# Fitting a minibinder to a MarR-type helical surface

Let's begin with a methionine. It sits midway along the first helix of our target, an HTH marR-type domain-containing protein from the Terrabacteria group, and side chains from three binder helices gather around it.

Here is the target: MSKNEHLHNVETIMKEMLEIQYKSKMFVNLLSEGESLSQNQLILLLQLKINGGMKATEIAEFFSVTPGAVTSMCDKLEKLELVERVREKEDRRVVKMVLTNSGELKVQDLFLKFPQEKLIDLATILHEVNQLMKKII

And here is our starting design, a 93-residue minibinder: MTLEEAFRMNAKQVMGDNVKKAEEVTRLLMEMYRAGADGDADRFIKAMRKLGKLIGFNPKKLERYIKMVEEDPEKAFIVLIKLLLSMQYMQVQ

Every structure and outcome we discuss is a computational prediction, with no experimental measurement behind it.

That methionine is target M14, part of a hydrophobic stripe with L7, V10, M17 and L18. A second target patch offers the aromatic F62 and F63 beside the polar E61 and S64. Each step makes substitutions in the best binder so far, which we call the parent.

## 1. Positions 3 and 37

We start with L to H at position 3 and A to W at position 37. L3, in helix 1, rests against target E11 and M14. A37, in helix 2, touches target L7 and makes a backbone hydrogen bond to K3.

The pair comes out far behind in the prediction. Both new side chains keep the packing partners, but the K3 bond disappears, and binder F7 and N10 leave target L18. Perhaps the rings shift how the helices sit.

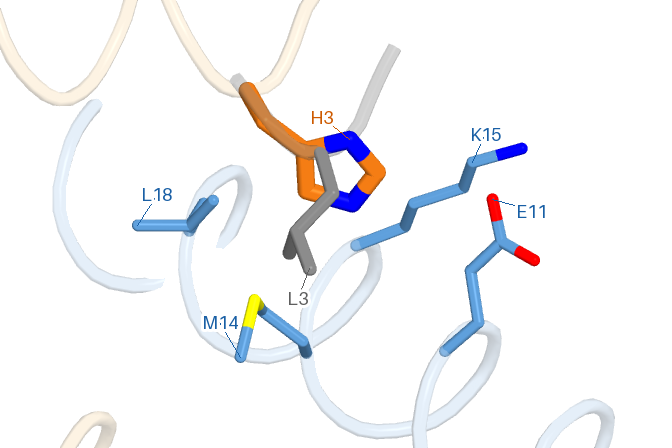
L to H at position 3, with the old side chain gray, the new one orange, and target E11, M14, K15 and L18 blue. Each close-up shows one of several predicted models, with close polar atoms joined by dashes; some don't hold up in repeat predictions, and the text doesn't count them.

## 2. Positions 64, 77 and 89

Next come R to Y at position 64, F to Y at 77, and Y to I at 89. R64, in helix 4, forms a salt bridge with target E61, while F77, in helix 5, covers target L7 and V10. Loop residue Y89 nestles against target I43, F62 and F63.

This design falls far behind, and the prediction cannot place it reliably. With a charge pair and two hydrophobic contacts altered together, we cannot single out a cause.

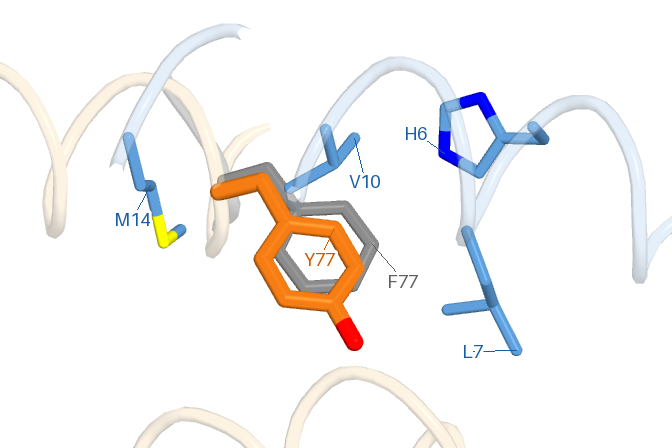
F to Y at position 77, beside target H6, L7, V10 and M14.

## 3. Positions 3, 7 and 37

Now take L to V at position 3, F to Y at 7, and A to L at 37. Along the target's stripe, the old residues meet E11 and M14, M14 and L18, and L7, respectively.

The prediction puts this far behind, with no dependable binding arrangement. These substitutions look mild, but together they may spoil a close fit.

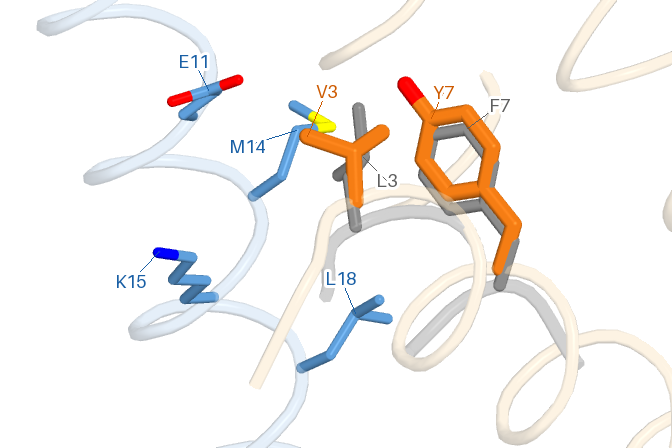
F to Y at position 7 and L to V at 3, near target E11, M14, K15 and L18.

## 4. Positions 58, 85 and 90

Consider N to V at position 58, L to D at 85, and M to Y at 90. Loop residue N58 hydrogen-bonds to target S64 and V65, both also touched by binder M90. L85, in helix 5, lies against target M17.

The result is about level, so the parent stays. V58 retains only its packing against target V65, and D85 and Y90 merely graze the target. Meanwhile, helix 1 picks up target K15 and Y22, which may offset the losses.

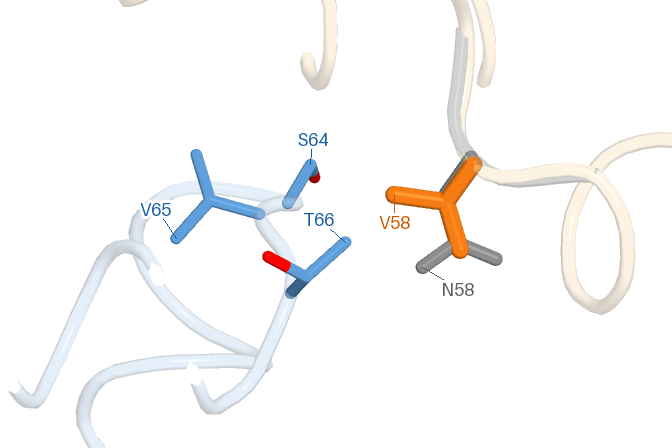
N to V at position 58, with the old binder laid onto the new pose, near target S64, V65 and T66.

## 5. Positions 57 and 88

Here we have F to Y at position 57, a loop residue touching target S64, and Q to D at 88, which meets target Q21 from helix 5.

This one comes out behind. D88 gains a salt bridge with target K25 and Y57 keeps its contact, but binder S86 loses its backbone hydrogen bond to target S64. So a new charge pair need not bring a net gain.

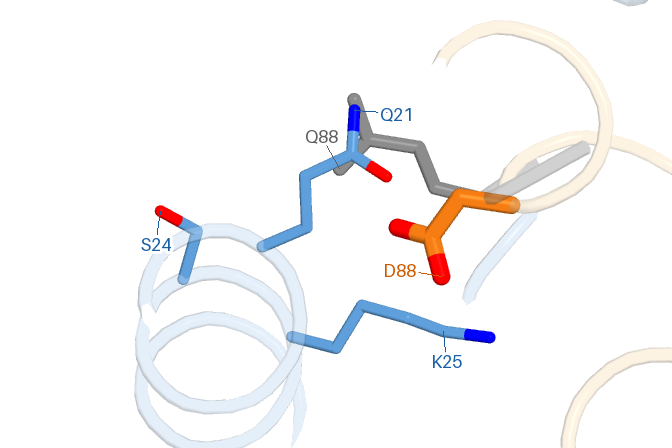
Q to D at position 88, with target Q21, S24 and K25.

## 6. Positions 33 and 86

What about Y to S at position 33, with S to K at 86? Y33 leans on target M14 from helix 2, and S86, in helix 5, makes that backbone bond to target S64.

The design lands far behind, without a trustworthy predicted complex. Serine may leave a gap over the methionine, or lysine may crowd the second patch.

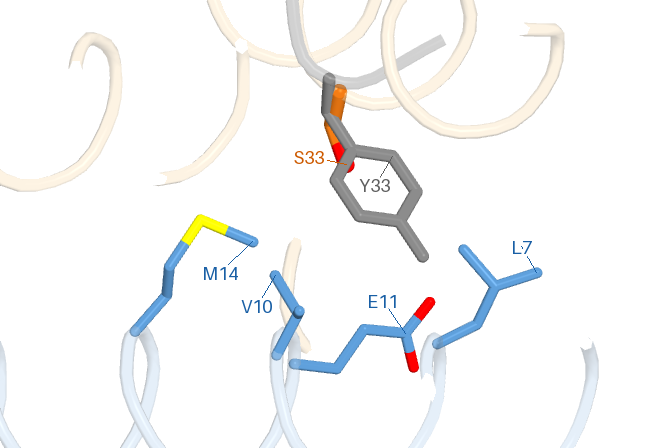
Y to S at position 33, facing target L7, V10, E11 and M14.

## 7. Positions 59 and 84

This step pairs P to S at position 59 with L to Q at 84. P59, in helix 4, only brushes target T66, whereas L84, in helix 5, spans target M14 and L18.

In the prediction it trails far behind, its placement uncertain. A polar amide plausibly suits the oily stripe poorly, though losing proline's rigidity could also matter.

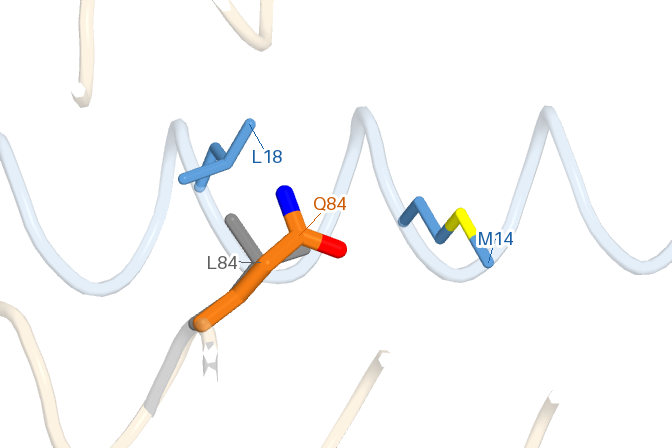
L to Q at position 84, beside target M14 and L18.

## 8. Positions 57 and 85

Now we try F to A at position 57 and L to P at 85, replacing residues that touch target S64 and M17, respectively.

The pair comes out far behind. A57 has no lasting target contact, and binder N58 loses its backbone pairing with target S64. P85 still reaches target M17, but proline lacks the amide hydrogen a helix relies on and may distort helix 5.

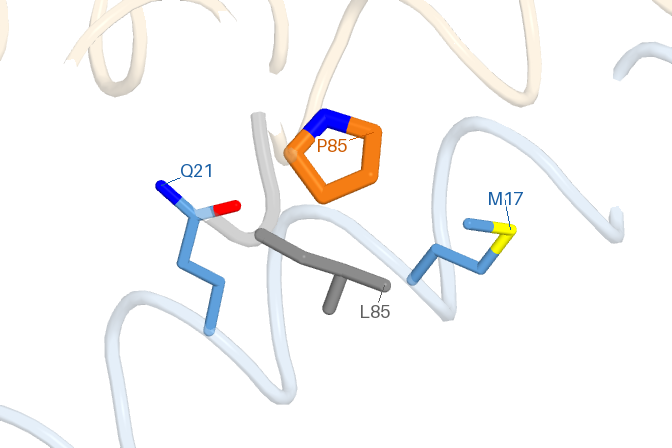
L to P at position 85, near target M17 and Q21.

## 9. Positions 56 and 80

Take G to K at position 56 and L to F at 80. G56 skims target S64, V65 and T66 from a loop, and L80, in helix 5, sits against target M14.

This comes out ahead in the prediction, and both substitutions enter the parent. F80 stays on target M14, K56 remains peripheral, and binder M9 gains target L18. Aromatic rings pack well against methionine sulfur, which may explain the gain, although lysine could contribute by restraining the loop.

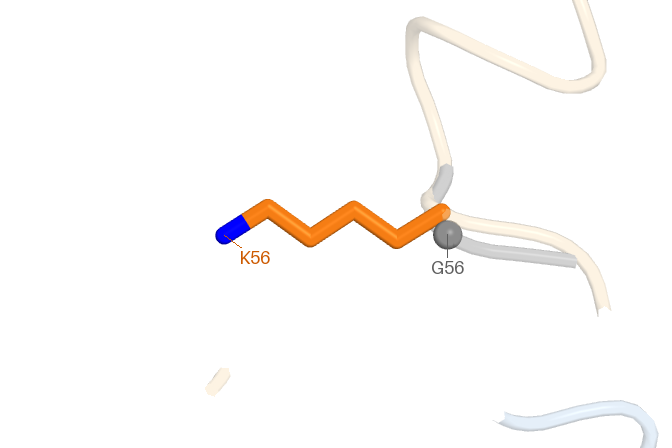
G to K at position 56, with no target residue close enough to be drawn.

## 10. Positions 57 and 77

Next are F to L at position 57 and F to Y at 77. In this parent, F57 touches target S64, and F77 covers target L7, V10 and M14.

The prediction leaves this far behind. L57 hardly reaches target S64, while Y77 keeps the same partners. The cost may lie in a less supported loop, or in a hydroxyl placed among hydrophobic side chains.

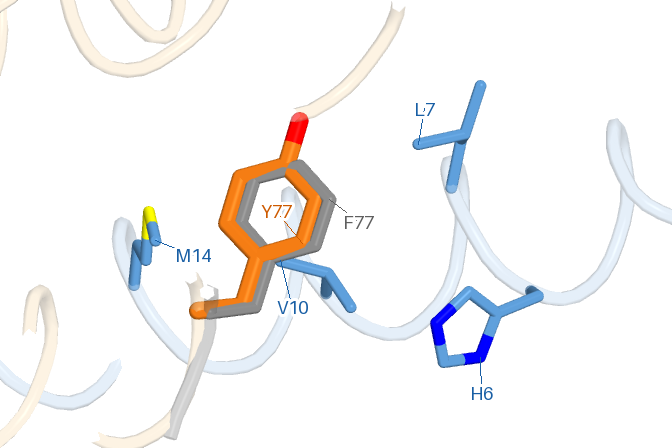
F to Y at position 77, among target H6, L7, V10 and M14.

## 11. Positions 58 and 86

Now comes N to S at position 58, with S to H at 86. Both old residues hydrogen-bond to target S64, and N58 also bonds to the backbone of target V65.

The design ends up far behind, with no reliable docking. Valine at 58 was tolerated in step 4, so we might suspect the bulkier residue at 86, or the disturbance of both positions at once.

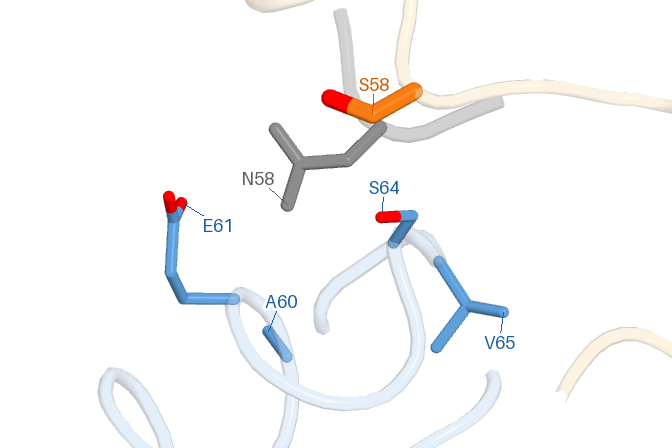
N to S at position 58, near target A60, E61, S64 and V65.

## 12. Positions 10 and 37

Here are two lysines: N to K at position 10 and A to K at 37. N10, in helix 1, touches target L18, and A37 touches target L7.

The prediction puts the pair ahead, and we carry both forward. Each keeps its packing partner, and K10 adds a hydrogen bond to target Q21. Lysine may suit the stripe's edges because its carbon chain can pack while its charged tip reaches water or a polar partner.

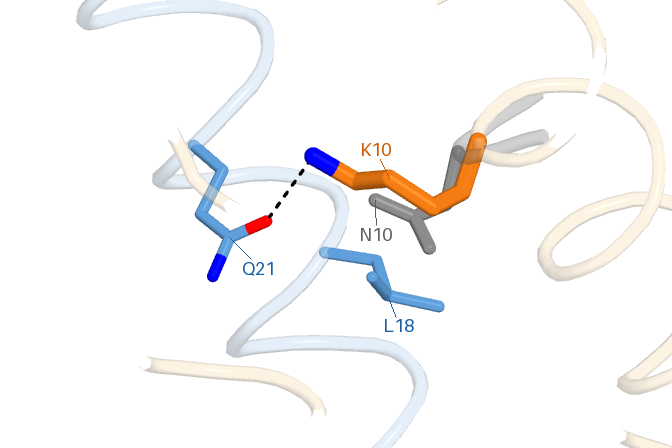
N to K at position 10, with target L18 and Q21.

## 13. Positions 6 and 58

Consider A to T at position 6, which grazes target L18 from helix 1, and N to R at 58, the hydrogen-bonding partner of target S64 and V65.

This falls far behind the parent. T6 now rests on target L18, and R58 forms a salt bridge with target E61. However, the asparagine's bonds vanish, and binder F57 and K61 also lose contacts, suggesting that the long arginine displaces its neighbours.

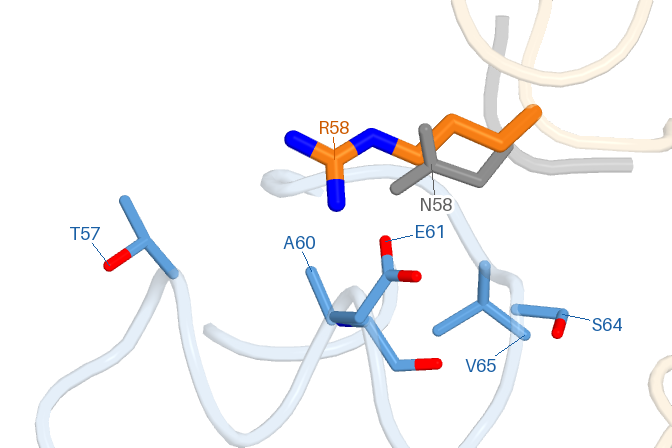
N to R at position 58, beside target E61, S64 and V65.

## 14. Positions 13 and 77

We turn to Q to Y at position 13 and F to Q at 77. Q13, in helix 1, just brushes target K25, while F77 covers target L7, V10 and M14.

The design comes out behind. Y13 stays marginal, and Q77 hydrogen-bonds to target H6 and keeps V10, but gives up L7 and M14. The new bond probably cannot repay the lost packing.

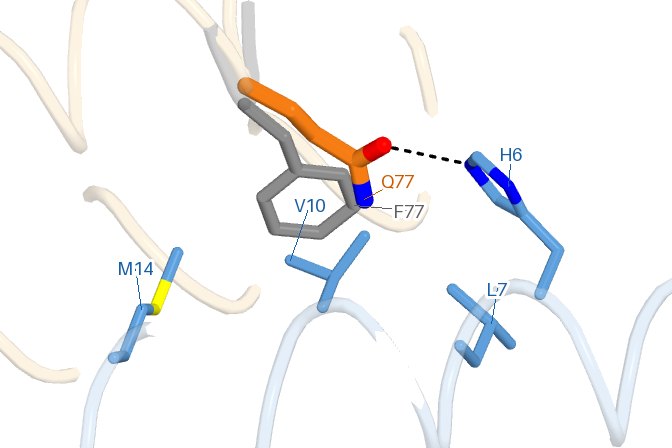
F to Q at position 77, near target H6, L7, V10 and M14.

## 15. Positions 56 and 81

How about K to N at position 56 and I to M at 81? K56 skims the target loop around S64, and I81, in helix 5, presses against target I13, M14 and M17.

Here the prediction places the design behind. N56 stays peripheral, and M81 additionally reaches target V10, but binder L84 loses target M17. Flexible methionine may fit less snugly than branched isoleucine.

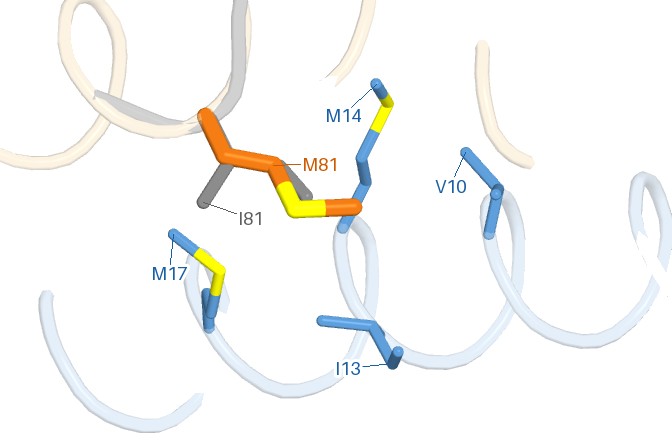
I to M at position 81, with target V10, I13, M14 and M17.

## 16. Positions 81 and 89

I to M at position 81 returns, now with Y to F at 89. I81 sits on the stripe, while Y89 meets target I43, F62 and F63 and makes a backbone hydrogen bond to N40.

This too comes out behind. F89 preserves those contacts and M81 again adds target V10, so the contacts offer no explanation. The shared methionine is a suspect, but it is never tested alone.

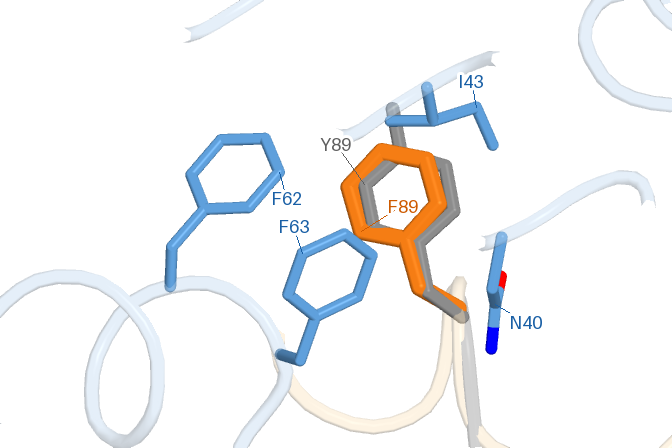
Y to F at position 89, among target N40, I43, F62 and F63.

## 17. Positions 32, 85 and 90

Now take M to L at position 32, L to S at 85, and M to L at 90. M32, in helix 2, has no consistent target contact. L85 touches target M17, and loop residue M90 touches target S64.

The trio comes out ahead in the prediction and is kept. S85 still meets target M17, L90 only skims the second patch, and L32 stays off the interface. Binder Y33 gains a hydrogen bond to target E11, as binder L3 loses touch with it. A subtle repacking may be responsible, but no single substitution can take the credit.

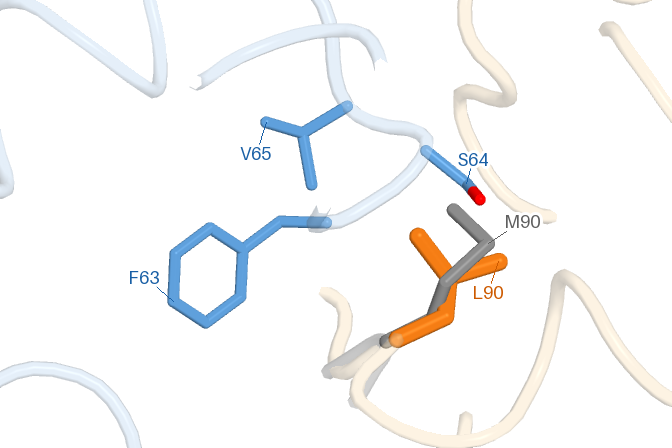
M to L at position 90, near target F63, S64 and V65.

## What this target wants from a binder

Our best design is the one from step 17: MTLEEAFRMKAKQVMGDNVKKAEEVTRLLMELYRAGKDGDADRFIKAMRKLGKLIKFNPKKLERYIKMVEEDPEKAFIVFIKLLSSMQYLQVQ

It carries K10, L32, K37, K56, F80, S85 and L90, and comes out far ahead of the start, with a confidently predicted interface.

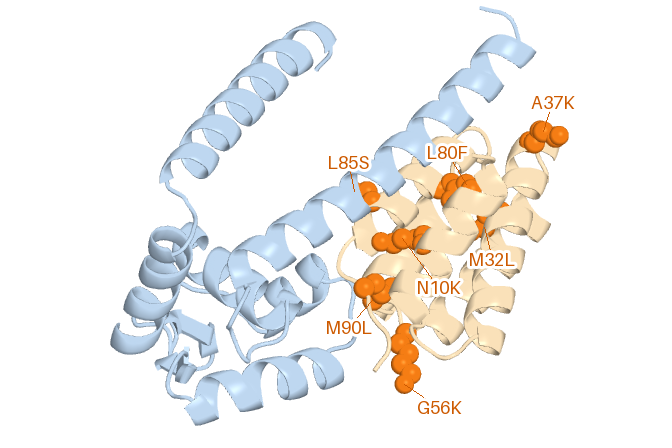
The whole final complex, with the target pale blue, the binder pale orange, and side chains that differ from the start as orange spheres.

So what do we take away? Because substitutions always come in groups, these lessons are inferences. The predictions favor hydrophobic cover around target M14 and L18, supplied by binder L3, F7, F77, F80, I81 and L84. At the edges, they favor side chains that combine packing with a polar tip: binder K10, Y33 and K37. Position 85 tolerates a small polar residue.

At the second patch, they favor binder F57, a compact residue such as N58, and a small S86 around target S64. Binder K61 and R64 supply positive charge near target E61, and the aromatic binder Y89 covers target I43, F62 and F63.

They disfavor designs with polar groups at binder positions 77 or 84, methionine at 81, proline at 85, or bulk at 86. Above all, the predictions favor preserving the existing fit over trading it for a new salt bridge or hydrogen bond.